Editing a nanobody against a Sphingomonadaceae translation initiation inhibitor

The target was a translation initiation inhibitor from Sphingomonadaceae, possibly a single domain of the full protein.

Target sequence: MPEWQEAQQQIGFAQAVRHGNMLRLSGTASMGDGFVSVHAGDFEAQLRHVYGAIGRTLDHYGVGFEAIVRETMYVTDMDALAAAIPLRRSFYGDGTFPAATAVEVRRLLLPELLVEIEVDAALPG

Starting nanobody, numbered sequentially along the chain: DVQLQESGGGLVQAGGSLRLSCAASGSILSLFSIGWWRQAPGKEREFVARIWDGGSISLADSVKGRFTISIDSAENTLALQMNRLKPEDTAVYYCFALEGRNYWGQGTQVTVSS

Predicted starting complex, target first:
């Protein structure tokens, strides 16, 4: 996978796992180089960063956001997510939206993280 | 609304090169992503290359080492340099942008003869 390869080995996770025609991505958060949080305090900047990282993973498998069939959003402030729904919608463009869940959690891996998104994507056969 | 217009397609022999260009009506640097997809007859559209708003570049495995994607900010154009072309690269190449909506160009034909 193109991002966080050292962290994947050190912590023990795969950024994406392909099983048959399904691609399962680990939860993605606003992490920069060196696996450190970026865009502290800025929910929309974190959201753009997360979808960018998801998009780059999907590019590696030759698909776009239209391939996402399931999305689970973990946030620390549901009011911030509600305000950002138009931005979230915009990453799917005019395409089909995935089955989606949103849940508020007490915290994510690092205290500066405001959103983490995990997705499943369907790959062509 | 973003309008995209491709150019530079044509007929080339295997092993040859072509350079595709995509002109955009608004600033390319303001887009979330811009890139190239292609569609061969009877096949689904497939990803070729993309530049993201942070400057990261994605390339399909089938074109890595042969294709280079770049932005000319002065001309406000996206380019795809295609080297060592193969018959399998024959397709209509579409410029694609994502910024609030999906935007597609009309496509430019690339034909690689053996």
């Amino acid at each position: 996978m193109p991002e966080w390869q050292e962290a994947q080995q050190q912590i023990g996770f795969a950024q994406a796992v392909r099983h048959g025609n399904m691609l399962r991505l680990s939860g993605t958060a606003s992490m920069g180089d060196g696996f450190v949080s970026v865009h502290a305090g800025d929910f929309e900047a974190q959201l753009r960063h997360v979808y960018g990282a998801i998009g780059r993973t999907l590019d590696h498998y030759g698909v776009g956001f239209e391939a996402i069939v399931r999305e689970t959003m973990y946030v620390t402030d549901m009011d911030a997510l509600a305000a950002a729904i138009p931005l979230r919608r915009s990453f799917y463009g005019d395409g089909t939206f995935p089955a989606a869940t949103a849940v508020e959690v007490r915290r994510l891996l690092l205290p500066e993280l405001l959103v983490e998104i995990e997705v499943d994507a369907a790959l062509p056969g | 609304d973003v309008q995209l217009q491709e150019s530079g397609g044509g007929l080339v022999q295997a092993g040859g090169s072509l350079r595709l260009s995509c002109a955009a009506s608004g600033s390319i640097l303001s887009l979330f992503s811009i890139g190239w997809w292609r569609q061969a007859p009877g096949k689904e559209r497939e990803f070729v290359a993309r530049i993201w708003d942070g400057g990261s570049i994605s390339l399909a495995d089938s074109v890595k080492g042969r294709f280079t994607i770049s932005i000319d900010s002065a001309e406000n154009t996206l380019a795809l340099q295609m080297n060592r072309l193969k018959p399998e690269d024959t397709a209509v190449y579409y410029c694609f942008a994502l910024e609030g909506r999906n935007y597609w160009g009309q496509g430019t034909q690339v034909t690689v003869s053996s």

Every structure and binding effect described here was predicted by computer, not measured.

With R101N, the binder's predicted hold on the target loosened sharply. In the starting design, which served as the first baseline, R101 in CDR3 formed a salt bridge with D94 in a target loop. The shorter, neutral asparagine made no consistent contact with the target, suggesting that this design leaned heavily on the charge pair.

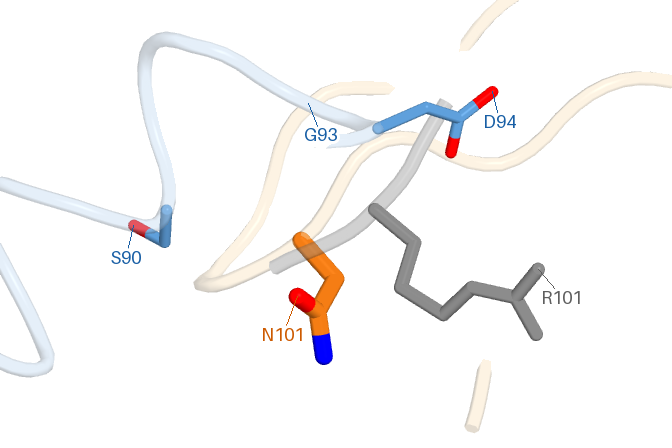
R101N beside target S90, G93 and D94, with the old side chain in gray, the new one in orange and target residues in blue. Dashes in these pictures mark polar contacts in a single prediction; the text goes by what most predictions agree on, which may be fewer bonds.

For the E99D variant, the computed strength of binding shrank dramatically. Binder E99, also in CDR3, had formed a salt bridge with R48 on a target helix. Aspartate keeps the negative charge but is one methylene group shorter, and with it the complex could not be modelled reliably. Reach, as well as charge, probably mattered here.

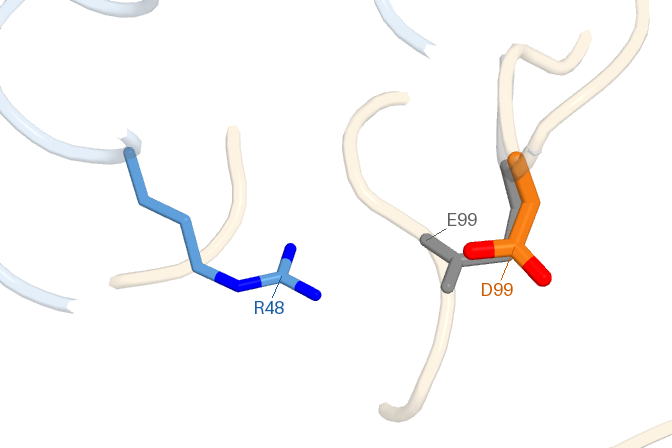
E99D with target R48.

Comparing W52E with the baseline on predicted binding gave the baseline a wide advantage. The CDR2 tryptophan had lain against target G52, G55, R56, D59 and F65 and hydrogen bonded to D59. Glycines leave an open patch on a helix that suits a broad, flat ring. Glutamate would cover little of it and bring a negative charge near target D59, which may be why no dependable binding arrangement emerged.

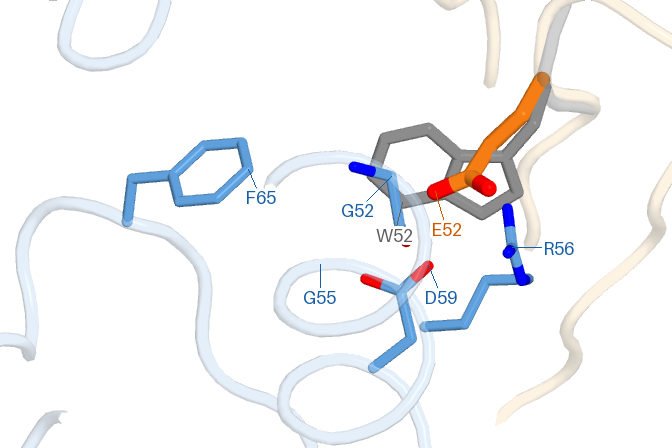
W52E, overlaid on the baseline's pose, with target G52, G55, R56, D59 and F65.

The binder bearing S58R was predicted to stick to the target far less well than the baseline. S58 in CDR2 had rested against target D59 and hydrogen bonded to it. Arginine might seem a natural partner for an aspartate, but the variant's placement on the target was uncertain. Binder R50 already paired with D59, and another long, positive side chain may have crowded the site.

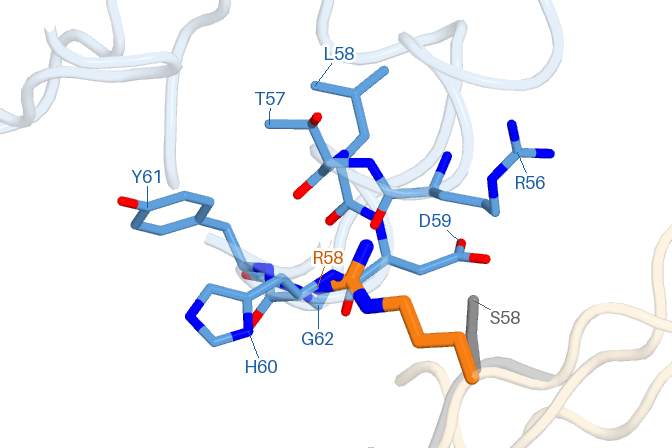
S58R, overlaid on the baseline's pose, with the target stretch from R56 to G62.

With D53K, the modelled grip on the target slackened greatly. D53 in CDR2 had formed a salt bridge with target R48, and the lysine variant yielded no trustworthy model of the complex. Reversing the charge likely turned attraction into repulsion.

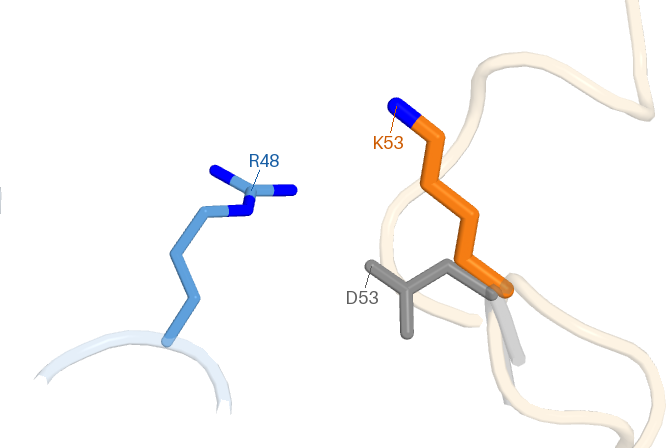
D53K, overlaid on the baseline's pose, with target R48.

For the N102H variant, predicted binding grew stronger. N102 in CDR3 had only brushed target residues Y92 through G95, where a helix gives way to a loop. Histidine packed against Y92 and G93 and hydrogen bonded to the backbone of F91 and G93. A compact ring with polar nitrogens can do both jobs at once, which plausibly explains the gain.

Other contacts shifted too. Binder W37 picked up target G64 and binder L98 picked up target F91, while binder F32 came away from target Y51 and F65. Binder D53 lost its salt bridge to target R48, so that bridge was apparently expendable here. N102H became the baseline.

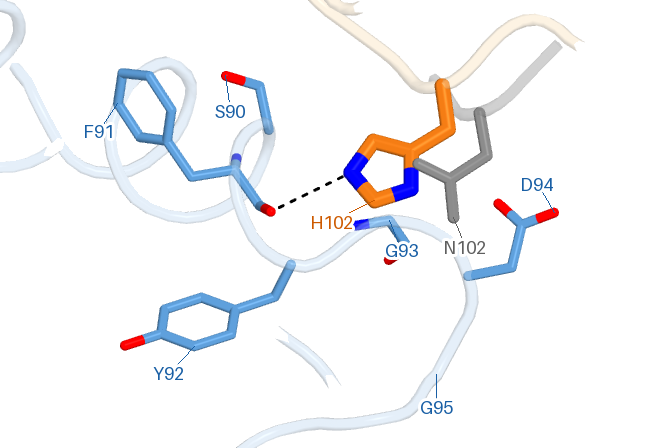
N102H with the target stretch from S90 to G95.

When R101N was set against this new baseline, the advantage in predicted binding went to the variant. With H102 next door, binder R101 had no longer paired with target D94 and only grazed S90, so this time there was no salt bridge to sacrifice. Asparagine lightly touched target S90, G93 and D94, and binder H102 lost its hydrogen bond to the target's G93 backbone. These contacts do not explain the gain, but the reversal showed how much an edit can depend on its neighbors. The baseline now carried R101N + N102H.

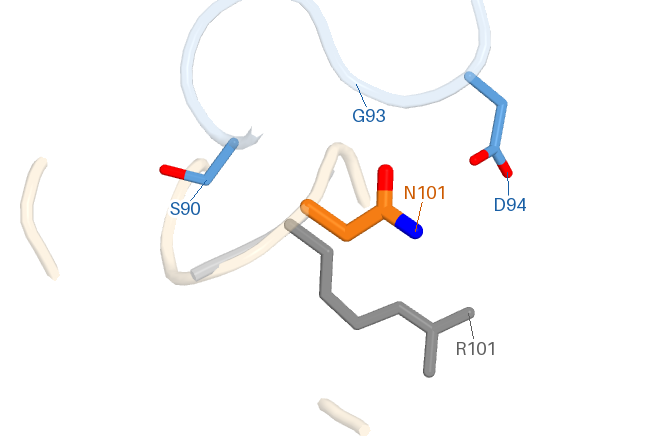
R101N in the H102 background, with target S90, G93 and D94.

The binder bearing H102R was expected to hold the target much more weakly than the baseline. Arginine kept a hydrogen bond to the backbone of target F91, added one to that of Y92 and formed a salt bridge with E66. However, the histidine's packing on target Y92 and G93 disappeared, as did that of binder W52 on target F65 and binder L98 on target F91. The new polar contacts apparently could not replace the close fit of the ring.

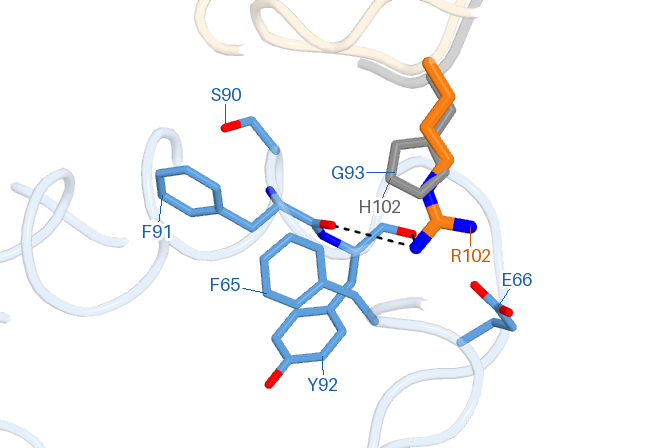
H102R with target F65, E66 and S90 through G93.

With S58V, the predicted hold on the target was essentially unchanged. Valine could not make the serine's hydrogen bond to target D59, but it still packed against that residue. The hydroxyl therefore seemed dispensable if a small side chain filled the space. With nothing gained, the baseline kept S58.

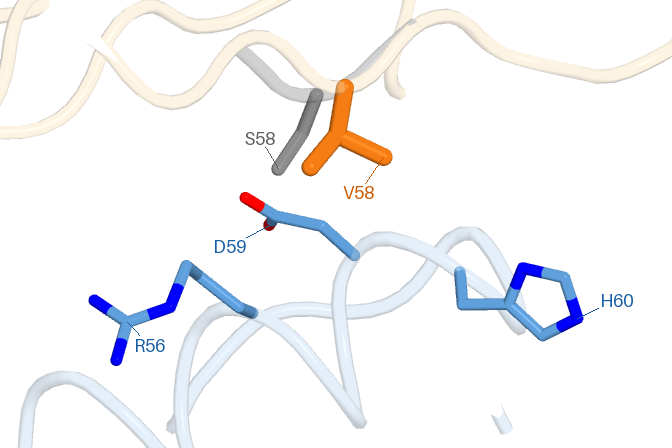
S58V with target R56, D59 and H60.

For the F32Y variant, computed binding strength declined. F32 in CDR1 had packed against target R48, G52 and F91. Tyrosine kept the F91 contact but traded the rest for hydrogen bonds to the backbone of R48 and G52, and binder W52 stopped packing on target D59. Backbone groups within a helix are generally hydrogen bonded already, so the added hydroxyl may have earned little while disturbing the fit.

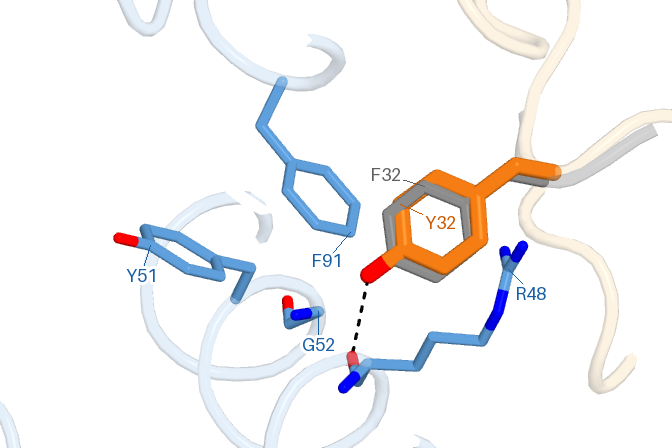
F32Y with target R48, Y51, G52 and F91.

Between S58G and the baseline, predicted binding favored the baseline. Glycine gave up the hydrogen bond and hardly reached target D59, and new packing by binder R50 on D59 did not compensate. Since valine had done without the hydrogen bond, the likelier cost was the lost packing or the extra flexibility of glycine in CDR2.

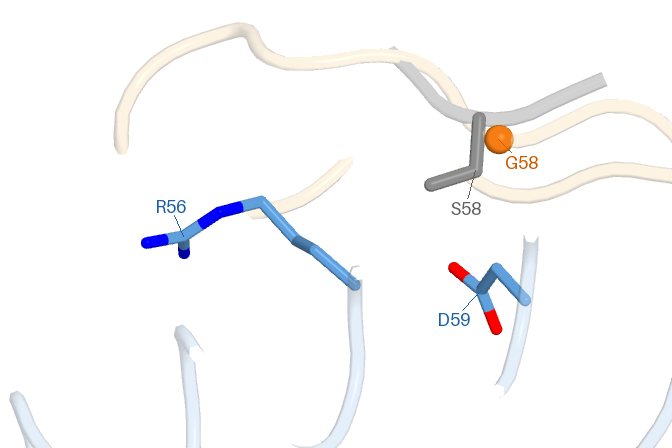
S58G with target R56 and D59.

The binder bearing E99L was modelled as sticking far more poorly than the baseline. Leucine is uncharged and cannot reproduce the glutamate's salt bridge to target R48, and the variant found no convincing position on the target. Together with E99D, this suggested that the position needed both the charge and the length of glutamate.

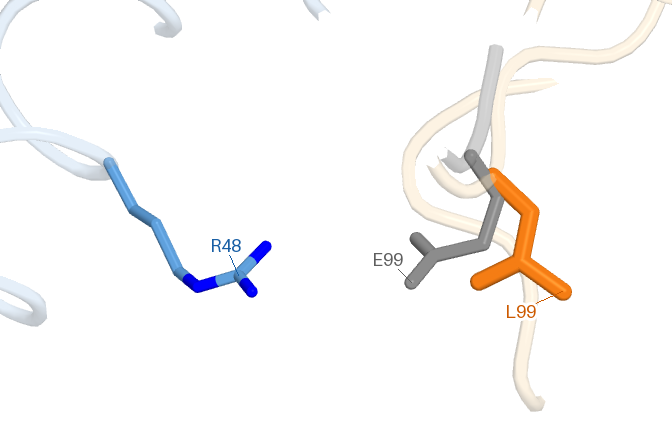
E99L with target R48.

With G100V, the predicted grip weakened severely. G100 in CDR3 had made only glancing contact with target S90, yet the valine variant could not be placed with confidence. So faint a contact does not account for the result. Glycine may have allowed a backbone turn that valine resists, or left room that a branched side chain would overfill.

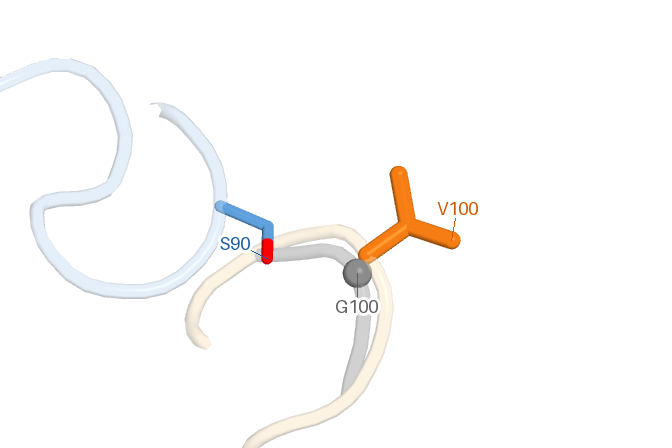
G100V with target S90.

For the D53E variant, the expected strength of binding rose. In the baseline, binder D53 had no lasting contact with the target. Glutamate restored the salt bridge to target R48, probably because its extra methylene group spanned the gap. Binder F32 also regained its packing on target Y51, and binder N101 formed a hydrogen bond to target D94. The edit was kept, making the baseline D53E + R101N + N102H.

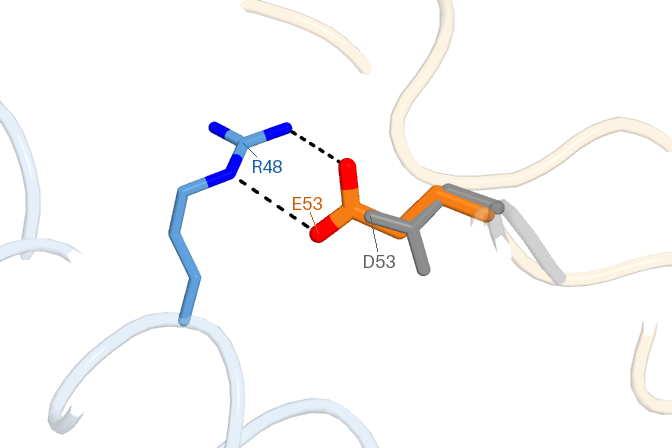
D53E with target R48.

N101E against the baseline came out in the baseline's favor on predicted binding. The asparagine's hydrogen bond to target D94 was lost, and glutamate made no stable contact in its place. An amide can donate a hydrogen bond to aspartate, whereas another negative side chain would tend to be repelled.

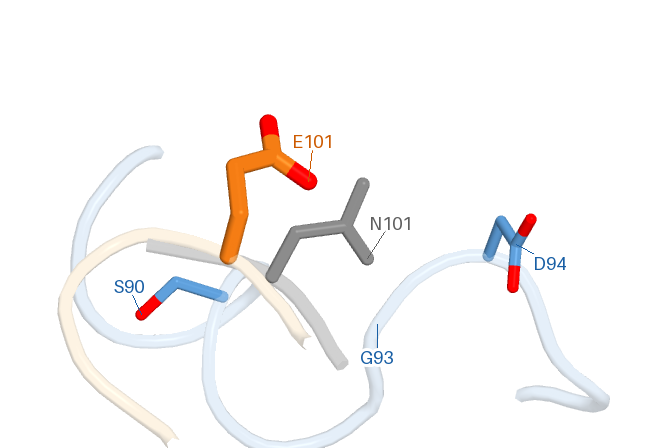
N101E with target S90, G93 and D94.

The binder bearing L98S was predicted to stick about as well as the baseline. L98 in CDR3 had packed against target F65 and F91. Serine made no sustained target contact, and binder W52 lost its packing on target F65 as well. The contacts do not explain the tie, though it suggested that this hydrophobic packing contributed less than it appeared to. L98 stayed.

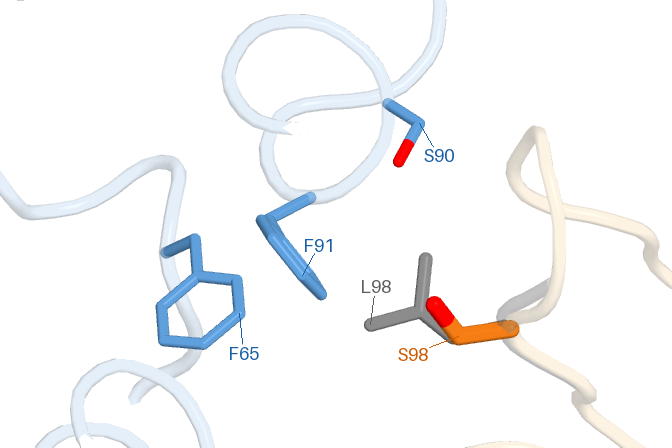
L98S with target F65, S90 and F91.

The best design overall was D53E + R101N + N102H. It had a confidently modelled interface and was predicted to bind far better than the starting nanobody.

Final sequence: DVQLQESGGGLVQAGGSLRLSCAASGSILSLFSIGWWRQAPGKEREFVARIWEGGSISLADSVKGRFTISIDSAENTLALQMNRLKPEDTAVYYCFALEGNHYWGQGTQVTVSS

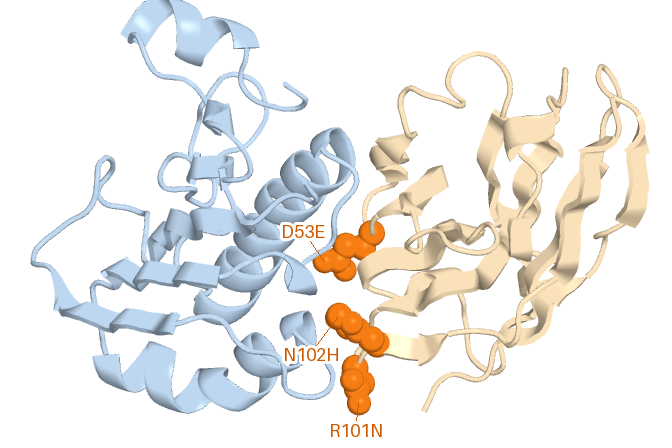
The final complex, with the target in pale blue, the binder in pale orange and the side chains that differ from the start as orange spheres.

Against this target, the predictions favored aromatic rings lying on the helical surface, with acidic side chains reaching for target R48. Binder W52 covered the patch around target G52 and G55, and binder F32 did better than tyrosine against target R48, Y51, G52 and F91. Glutamate was the preferred partner for R48 at both binder positions 53 and 99. Target D59 was met by a salt bridge from binder R50 and packing from framework F47, neither tested by an edit, and by a small side chain at binder position 58, where serine or valine served.

Around the target's F91 to D94 stretch, the predictions favored histidine at binder position 102 and, with that in place, asparagine at 101. Glycine was best left at binder position 100, while 98 tolerated serine. They disfavored a positive charge facing target R48, glutamate near target D59 or D94, a shorter or uncharged residue at binder position 99, arginine or glycine at 58, and trading close ring packing for extra polar contacts at 32 or 102.